# Designing a minibinder for sporulation protein YqfC

Our target is sporulation protein YqfC, from the Terrabacteria group.

Target sequence: MLNVIDNALRDKNYYVCLYDNCVYIYNYEVIISFGKSSIALKACDKKICISGNDLKIKKLMTKELLIEGDIKSVKYE

Starting binder sequence: GPEKRVKELGEEAKNGTLSESGVNELLTIMRAAAKGLDKKLVKEVTLAIVAYANNAPESSRDQKLKALQEAQEIQEEHEKLAAANQ

Computed backbone of the complex, before any changes:
């Protein structure tokens, strides 16, 4: 989970926020793949893999993505 | 065949020029492929829809979202049918 204070101090190019049953991604570059159990995307040359159950893309905006579901893990790869 | 058509529509998606009717055609092909247990074709259409979501103009945001959500539903149907046939 990204720390809001850390973002304010470090001028980060992207961040991932973990909430109850959802993940919000700001400033992703591309979606790599999607399915109900995993969604992968790229941000700042890193692959971010979100794993869980019943994952659904809930909102899609310019470089913003909201994923709902039973989130098991968020990994940088 | 449908494989050639998916490649053509996928190129339009990569170029940011795929129309809503082209997206609907991709989803129609995907649903038929899922019912026919054609895992390779389902995967190829999934990649084309990813290209659409990544490259279509911002004004198509609602259509991108709808396409991603419908593709997720088709993937679930495909997995259920594949499991039932094992």
């Amino acid at each position: 989970m990204l720390n809001v204070i850390d973002n304010a101090l470090r001028d980060k190019n992207y961040y991932v926020c973990l909430y109850d049953n959802c993940v919000y991604i700001y400033n992703y570059e591309v979606i790599i793949s999607f399915g109900k159990s995993s969604i992968a995307l790229k941000a700042c040359d890193k692959k971010i893999c979100i794993s869980g159950n019943d994952l659904k893309i809930k909102k899609l905006m310019t470089k913003e993505l909201l994923i709902e579901g039973d989130i098991k893990s968020v990994k940088y790869e | 065949g449908p494989e050639k058509r998916v490649k053509e529509l996928g190129e339009e998606a990569k170029n940011g020029t795929l129309s809503e009717s082209g997206v609907n055609e991709l989803l129609t092909i995907m649903r038929a492929a899922a019912k026919g247990l054609d895992k390779k074709l389902v995967k190829e259409v999934t990649l084309a829809i990813v290209a659409y979501a990544n490259n279509a103009p911002e004004s198509s945001r609602d259509q991108k979202l709808k396409a991603l959500q419908e593709a997720q539903e088709i993937q679930e149907e495909h997995e259920k049918l594949a499991a039932a046939n094992q």

Every structure and binding effect here is computed rather than measured, and could be mistaken.

## 1. N54Q and Q75S

We take the starting binder as our reference and try N54Q with Q75S. Binder N54, on helix 3, rests against target V30 and I31 and hydrogen-bonds to the I31 backbone. Binder Q75, on helix 4, touches target F34 and bonds to its backbone.

The prediction flags a possible large affinity loss. Q54 bonds to target Y28 instead, while S75 only grazes target F34 and G35. Losing the backbone bonds is the likely cost, and we keep the reference.

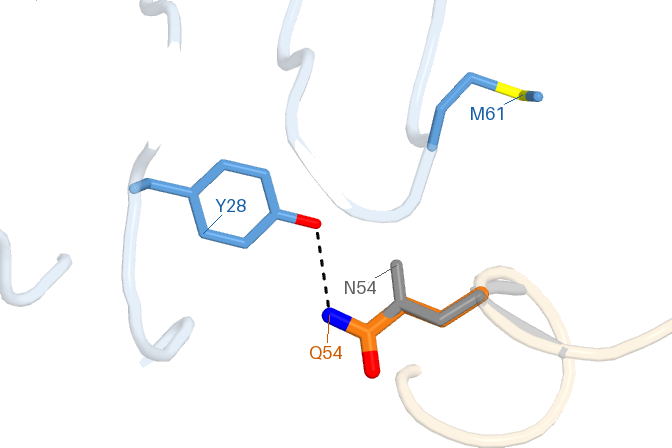
N54Q near target Y28 and M61, with the old binder laid onto the new pose, the old side chain gray, the new one orange and target residues blue. These views use one predicted model apiece and draw its polar contacts as dashes; the text goes by what most predictions agree on, which may be fewer bonds.

## 2. E58Y and K64R

Binder E58 sits in a loop and hydrogen-bonds to target T62, while K64, on helix 4, lies against target L60. We try E58Y with K64R.

For binding, the pair is predicted to be strongly detrimental. Y58 touches T62 without the bond, R64 hardly reaches L60, and binder R61 loses L60 too. Either substitution could be loosening this patch, and neither is kept.

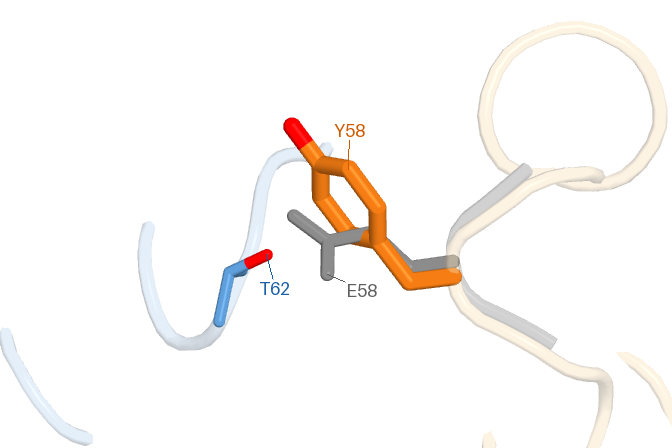
E58Y beside target T62.

## 3. L65Y and L68F

L65Y and L68F put aromatic rings on helix 4. Binder L65 lies along the target strand from I57 to L60, and L68 touches target F34 and I57.

Carrying both, the binder is expected to bind far more weakly than the reference, which stays. No reliable pose emerges, so crowding by the rings is only a guess.

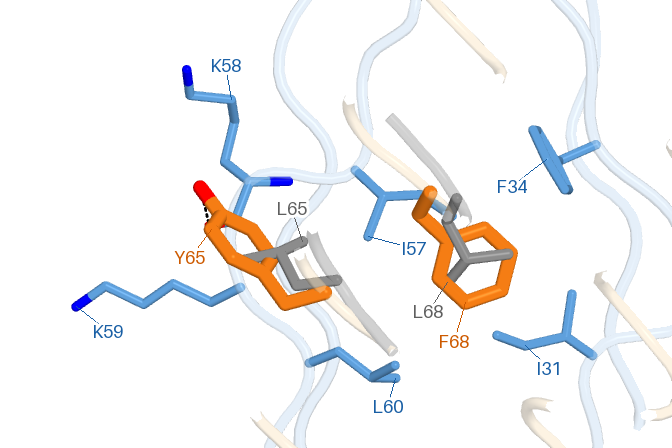
L65Y and L68F with target I31, F34 and I57 through L60.

## 4. K64H and L65A

Now consider K64H with L65A. The binder's lysine touches target L60, and its leucine spans target I57 through L60.

The calculation flags a possible large drop in affinity, so we set the pair aside. The variant cannot be placed with confidence. Alanine may remove needed hydrophobic surface, but we cannot separate that from the histidine's effect.

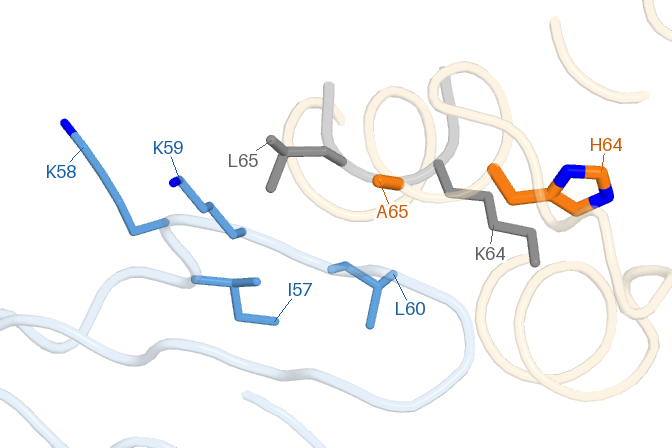
K64H and L65A with target I57 through L60.

## 5. A53R and K64M

Binder A53, on helix 3, only brushes target I31. A53R puts a long, charged side chain there, while K64M removes the charge beside target L60.

For predicted binding, this is highly detrimental, and the reference stands. The pose is too uncertain for contacts to explain why.

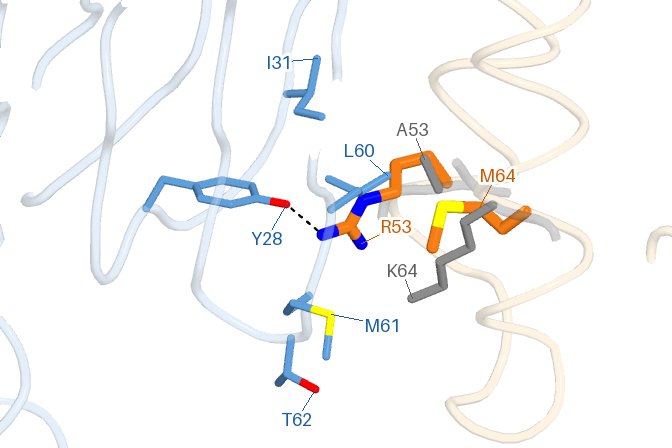
A53R and K64M with target Y28, I31 and L60 through T62.

## 6. K43E and E73D

K43E reverses a charge on helix 3, and E73D shortens an acidic side chain on helix 4. Neither original residue touches the target steadily.

With these substitutions, the modelled interaction is stronger than that of the reference, so both go forward. E43 still makes no steady contact, but D73 grazes target K36, and binder E76 now lies against that lysine. A more negative binder may suit its positive charge, though we cannot tell which substitution matters.

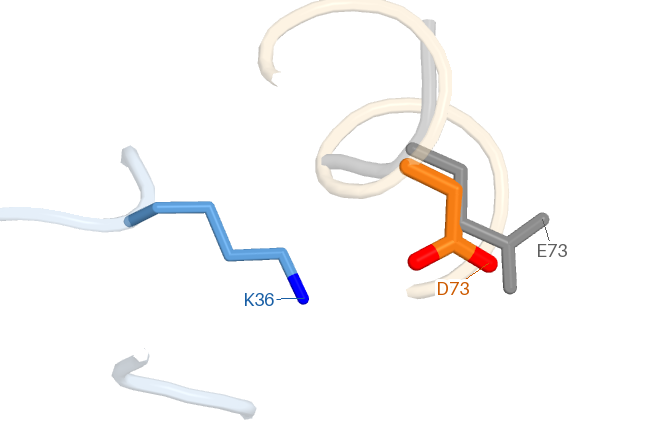
E73D beside target K36.

## 7. E58S and L68F

On this new reference we try E58S and L68F. The glutamate bonds to target T62, and the leucine meets target F34 and I57.

The prediction flags a possible steep loss of affinity, and we keep neither. F68 reaches further, adding target I31 and L60, but S58 loses the bond and binder N54 stops packing against I31. Touching more residues need not help: the ring may displace its neighbours, or the missing bond may dominate.

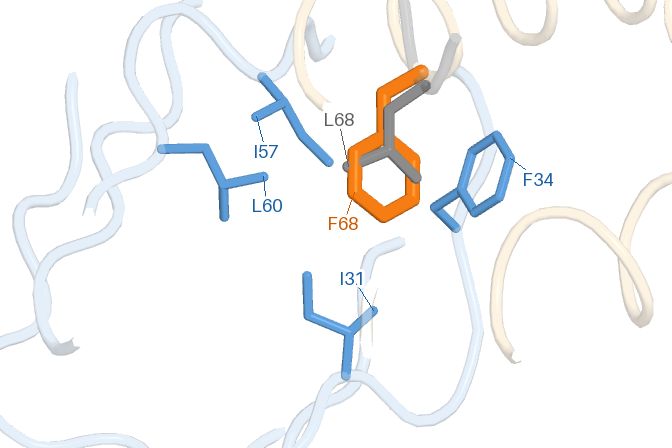
L68F with target I31, F34, I57 and L60.

## 8. E58Y and L65M

E58Y again replaces the hydrogen-bond partner of target T62. With it, L65M puts a flexible methionine where leucine lies along target I57 through L60.

For binding, the computed effect is severely detrimental, leaving the reference unchanged. There is no dependable pose to interpret, and since E58Y also appeared in an earlier loss, we cannot single out methionine.

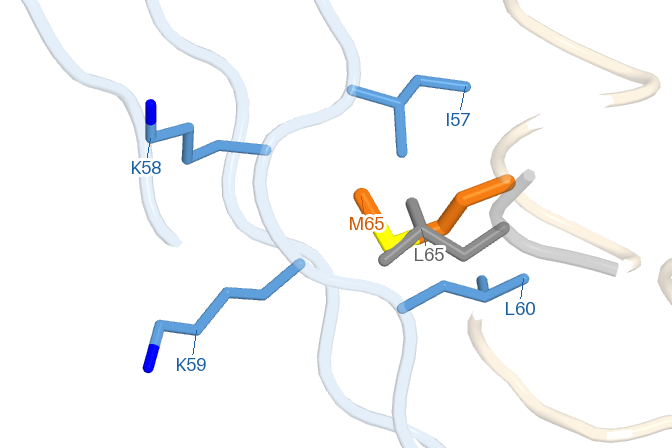
L65M with target I57 through L60.

## 9. Q72F and Q75K

Next come Q72F and Q75K, on helix 4. Binder Q72 touches target F34 and K56 and bonds to the backbone of target G35, L55 and I57. Q75 bonds to the target's F34 backbone.

Carrying this pair, the binder forms a much weaker predicted interaction than the reference, which we retain. Its placement is uncertain, but phenylalanine cannot make glutamine's side-chain hydrogen bonds, a plausible contributor.

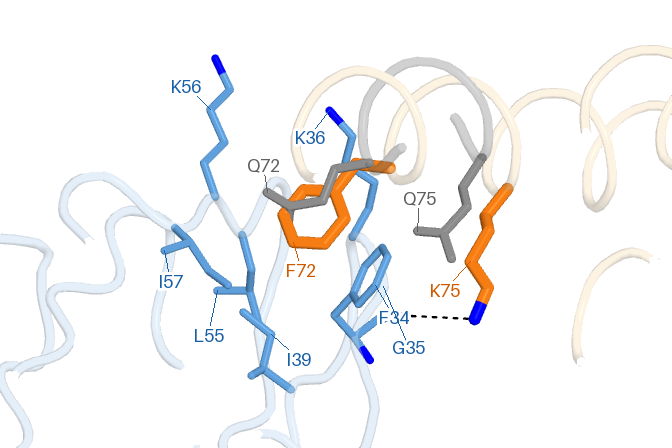
Q72F and Q75K with target F34 through K36 and L55 through I57.

## 10. T46A and V50A

Binder T46 and V50 sit a turn apart on helix 3, both against target F34. T46A and V50A trim each to a methyl group.

The calculation flags a possible affinity gain, and this variant becomes the reference. Both alanines still touch F34. They may let the helix settle more comfortably against the ring, and alanine also favors helices more than threonine or valine does.

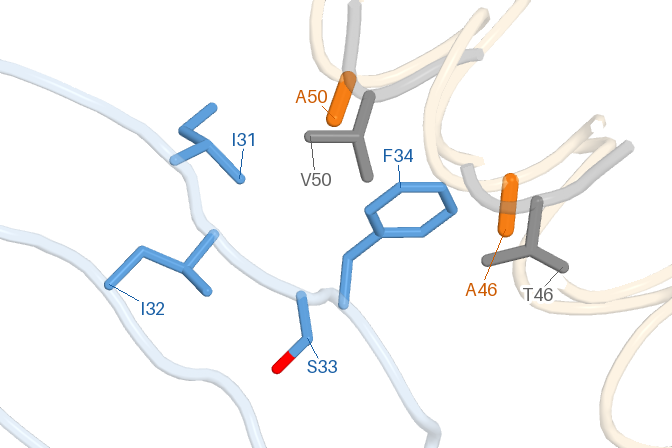
T46A and V50A with target I31 through F34.

## 11. A53M and Q72F

A53M enlarges the binder residue that skims target I31. Q72F replaces the glutamine that touches target F34 and K56 and bonds to the backbone of target L55 and I57.

For predicted binding, the combination is very detrimental, so we drop it. We have no trustworthy pose, though the loss of glutamine's amide is again a suspect.

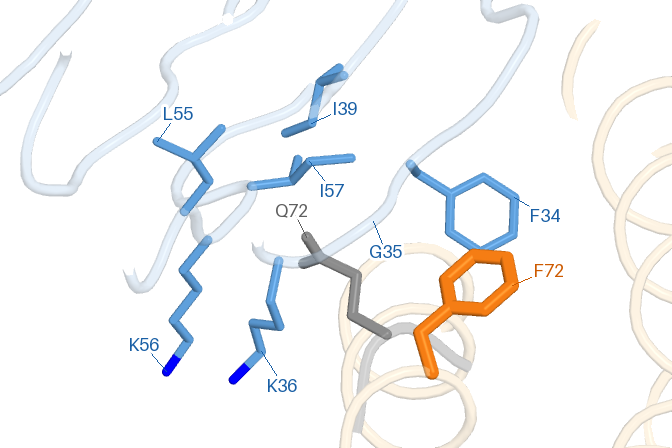
Q72F with target F34 through K36 and L55 through I57, the variant laid onto the earlier design's pose.

## 12. E58R and Q72E

E58R reverses the binder's charge beside target T62. Q72E keeps the shape of the glutamine bonded to target L55 and I57 but makes it acidic.

With both, the expected interaction is weaker than that of the reference, which holds. R58 touches T62 and E72 touches target F34 and G35, but neither hydrogen-bonds, and binder E76 loses a salt bridge with target K36. Charged glutamate cannot donate a hydrogen bond to a backbone carbonyl, which may explain part of this.

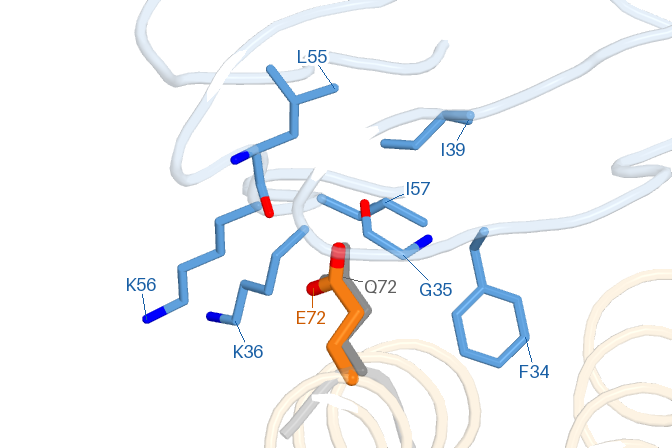
Q72E with target F34 through K36 and L55 through I57.

## 13. A50V and Q69R

A50V restores valine where alanine meets target F34. Q69R changes a helix 4 residue that touches target K56 and bonds to the target's I57 backbone.

The prediction flags a possible major affinity loss, so neither goes forward. V50 meets target I31 instead of F34. R69 bonds to the backbone of target I57 and K58, but binder Q72 loses its I57 bond and binder L65 leaves target K59. The new contacts may come at the expense of better ones.

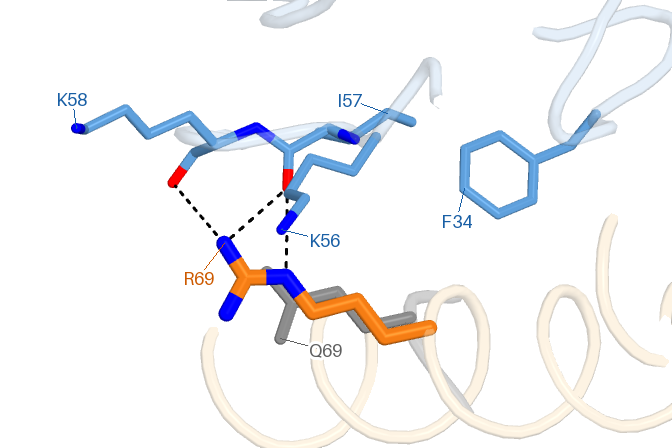
Q69R with target F34 and K56 through K58.

## 14. A50N and A53S

A50N and A53S make helix 3 more polar, where the alanines touch target F34 and graze target I31, respectively.

For binding, this is modelled as strongly detrimental, and the reference stays. N50 keeps F34 and bonds to the backbone of target I31 and I32, yet S53 has no steady contact and binder N54 loses its packing on I31. The new bonds may not repay the cost of stripping water from polar groups.

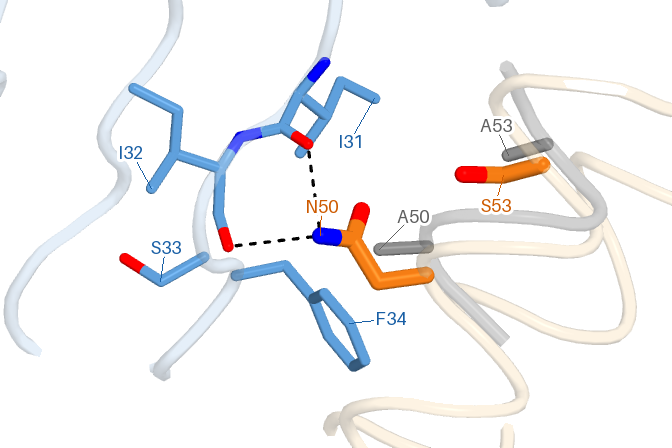
A50N and A53S with target I31 through F34.

## 15. A53L and L65K

A53L adds bulk near target I31, while L65K puts a charge where leucine covers target I57 through L60.

Carrying these, the binder is predicted to bind far more weakly than the reference, so we discard them. L53 reaches target F34, but K65 only skims target K58 and L60. Binder R61 loses L60, and binder Q69 loses target K56 and I57. Lysine probably suits this hydrophobic, positively charged strand poorly.

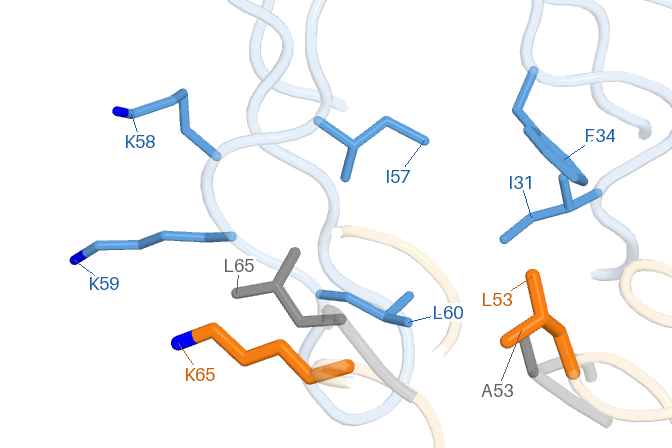
A53L and L65K with target I31, F34 and I57 through L60.

## 16. G36S and A71G

Binder G36, on helix 2, has no steady target contact, while A71, on helix 4, touches target F34. We try G36S with A71G.

The calculation flags a possible gain in affinity, and we keep both. S36 makes no steady contact either, and G71 only brushes F34. Removing the methyl might give the ring room, but the contacts do not explain the gain.

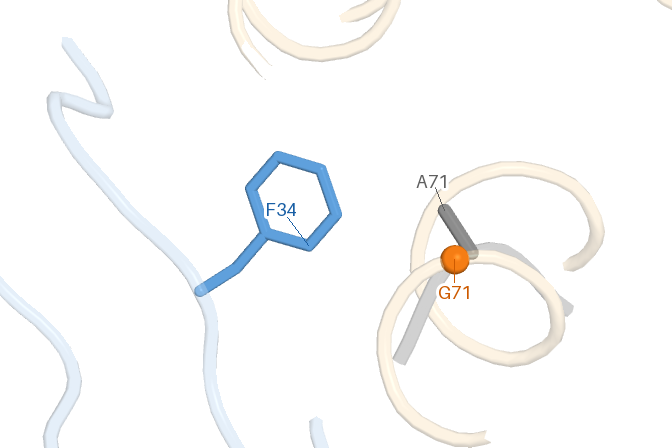
A71G beside target F34.

## What the predictions favor

Our best design carries G36S, K43E, T46A, V50A, A71G and E73D. It is predicted to bind far better than the starting binder, with a confidently modelled interface.

Final sequence: GPEKRVKELGEEAKNGTLSESGVNELLTIMRAAAKSLDKKLVEEVALAIAAYANNAPESSRDQKLKALQEGQDIQEEHEKLAAANQ

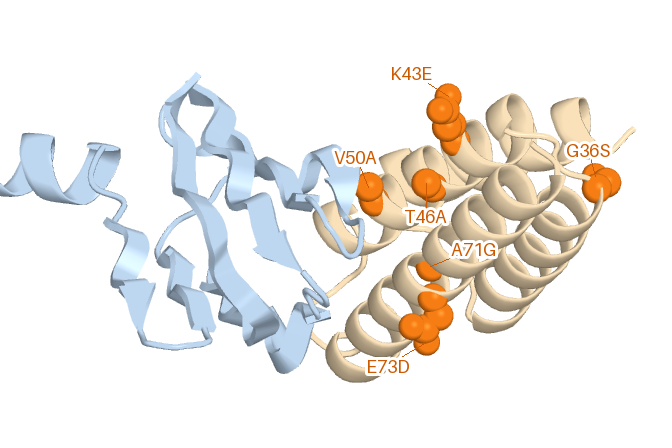
The whole final complex, with the target pale blue, the binder pale orange and side chains that differ from the start as orange spheres.

So what does YqfC want? Our substitutions all come in pairs, so single-position preferences remain inferences. Around target F34, the predictions favor a nonpolar cradle of binder I49 and L68, with small residues at 46, 50 and 71. Along target I57 through M61, they favor binder L65, supported by the long side chains of R61 and K64.

They also favor amides at binder 54, 69, 72 and 75, which hydrogen-bond to the target backbone. Acidic residues complete the interface: binder E58 bonds to target T62, and binder D73 and E76 form salt bridges with target K36.

The predictions argue against aromatic rings at binder 58, 65, 68 and 72, against replacing binder A53 or L65, and against gaining new contacts at the cost of the existing packing and backbone bonds.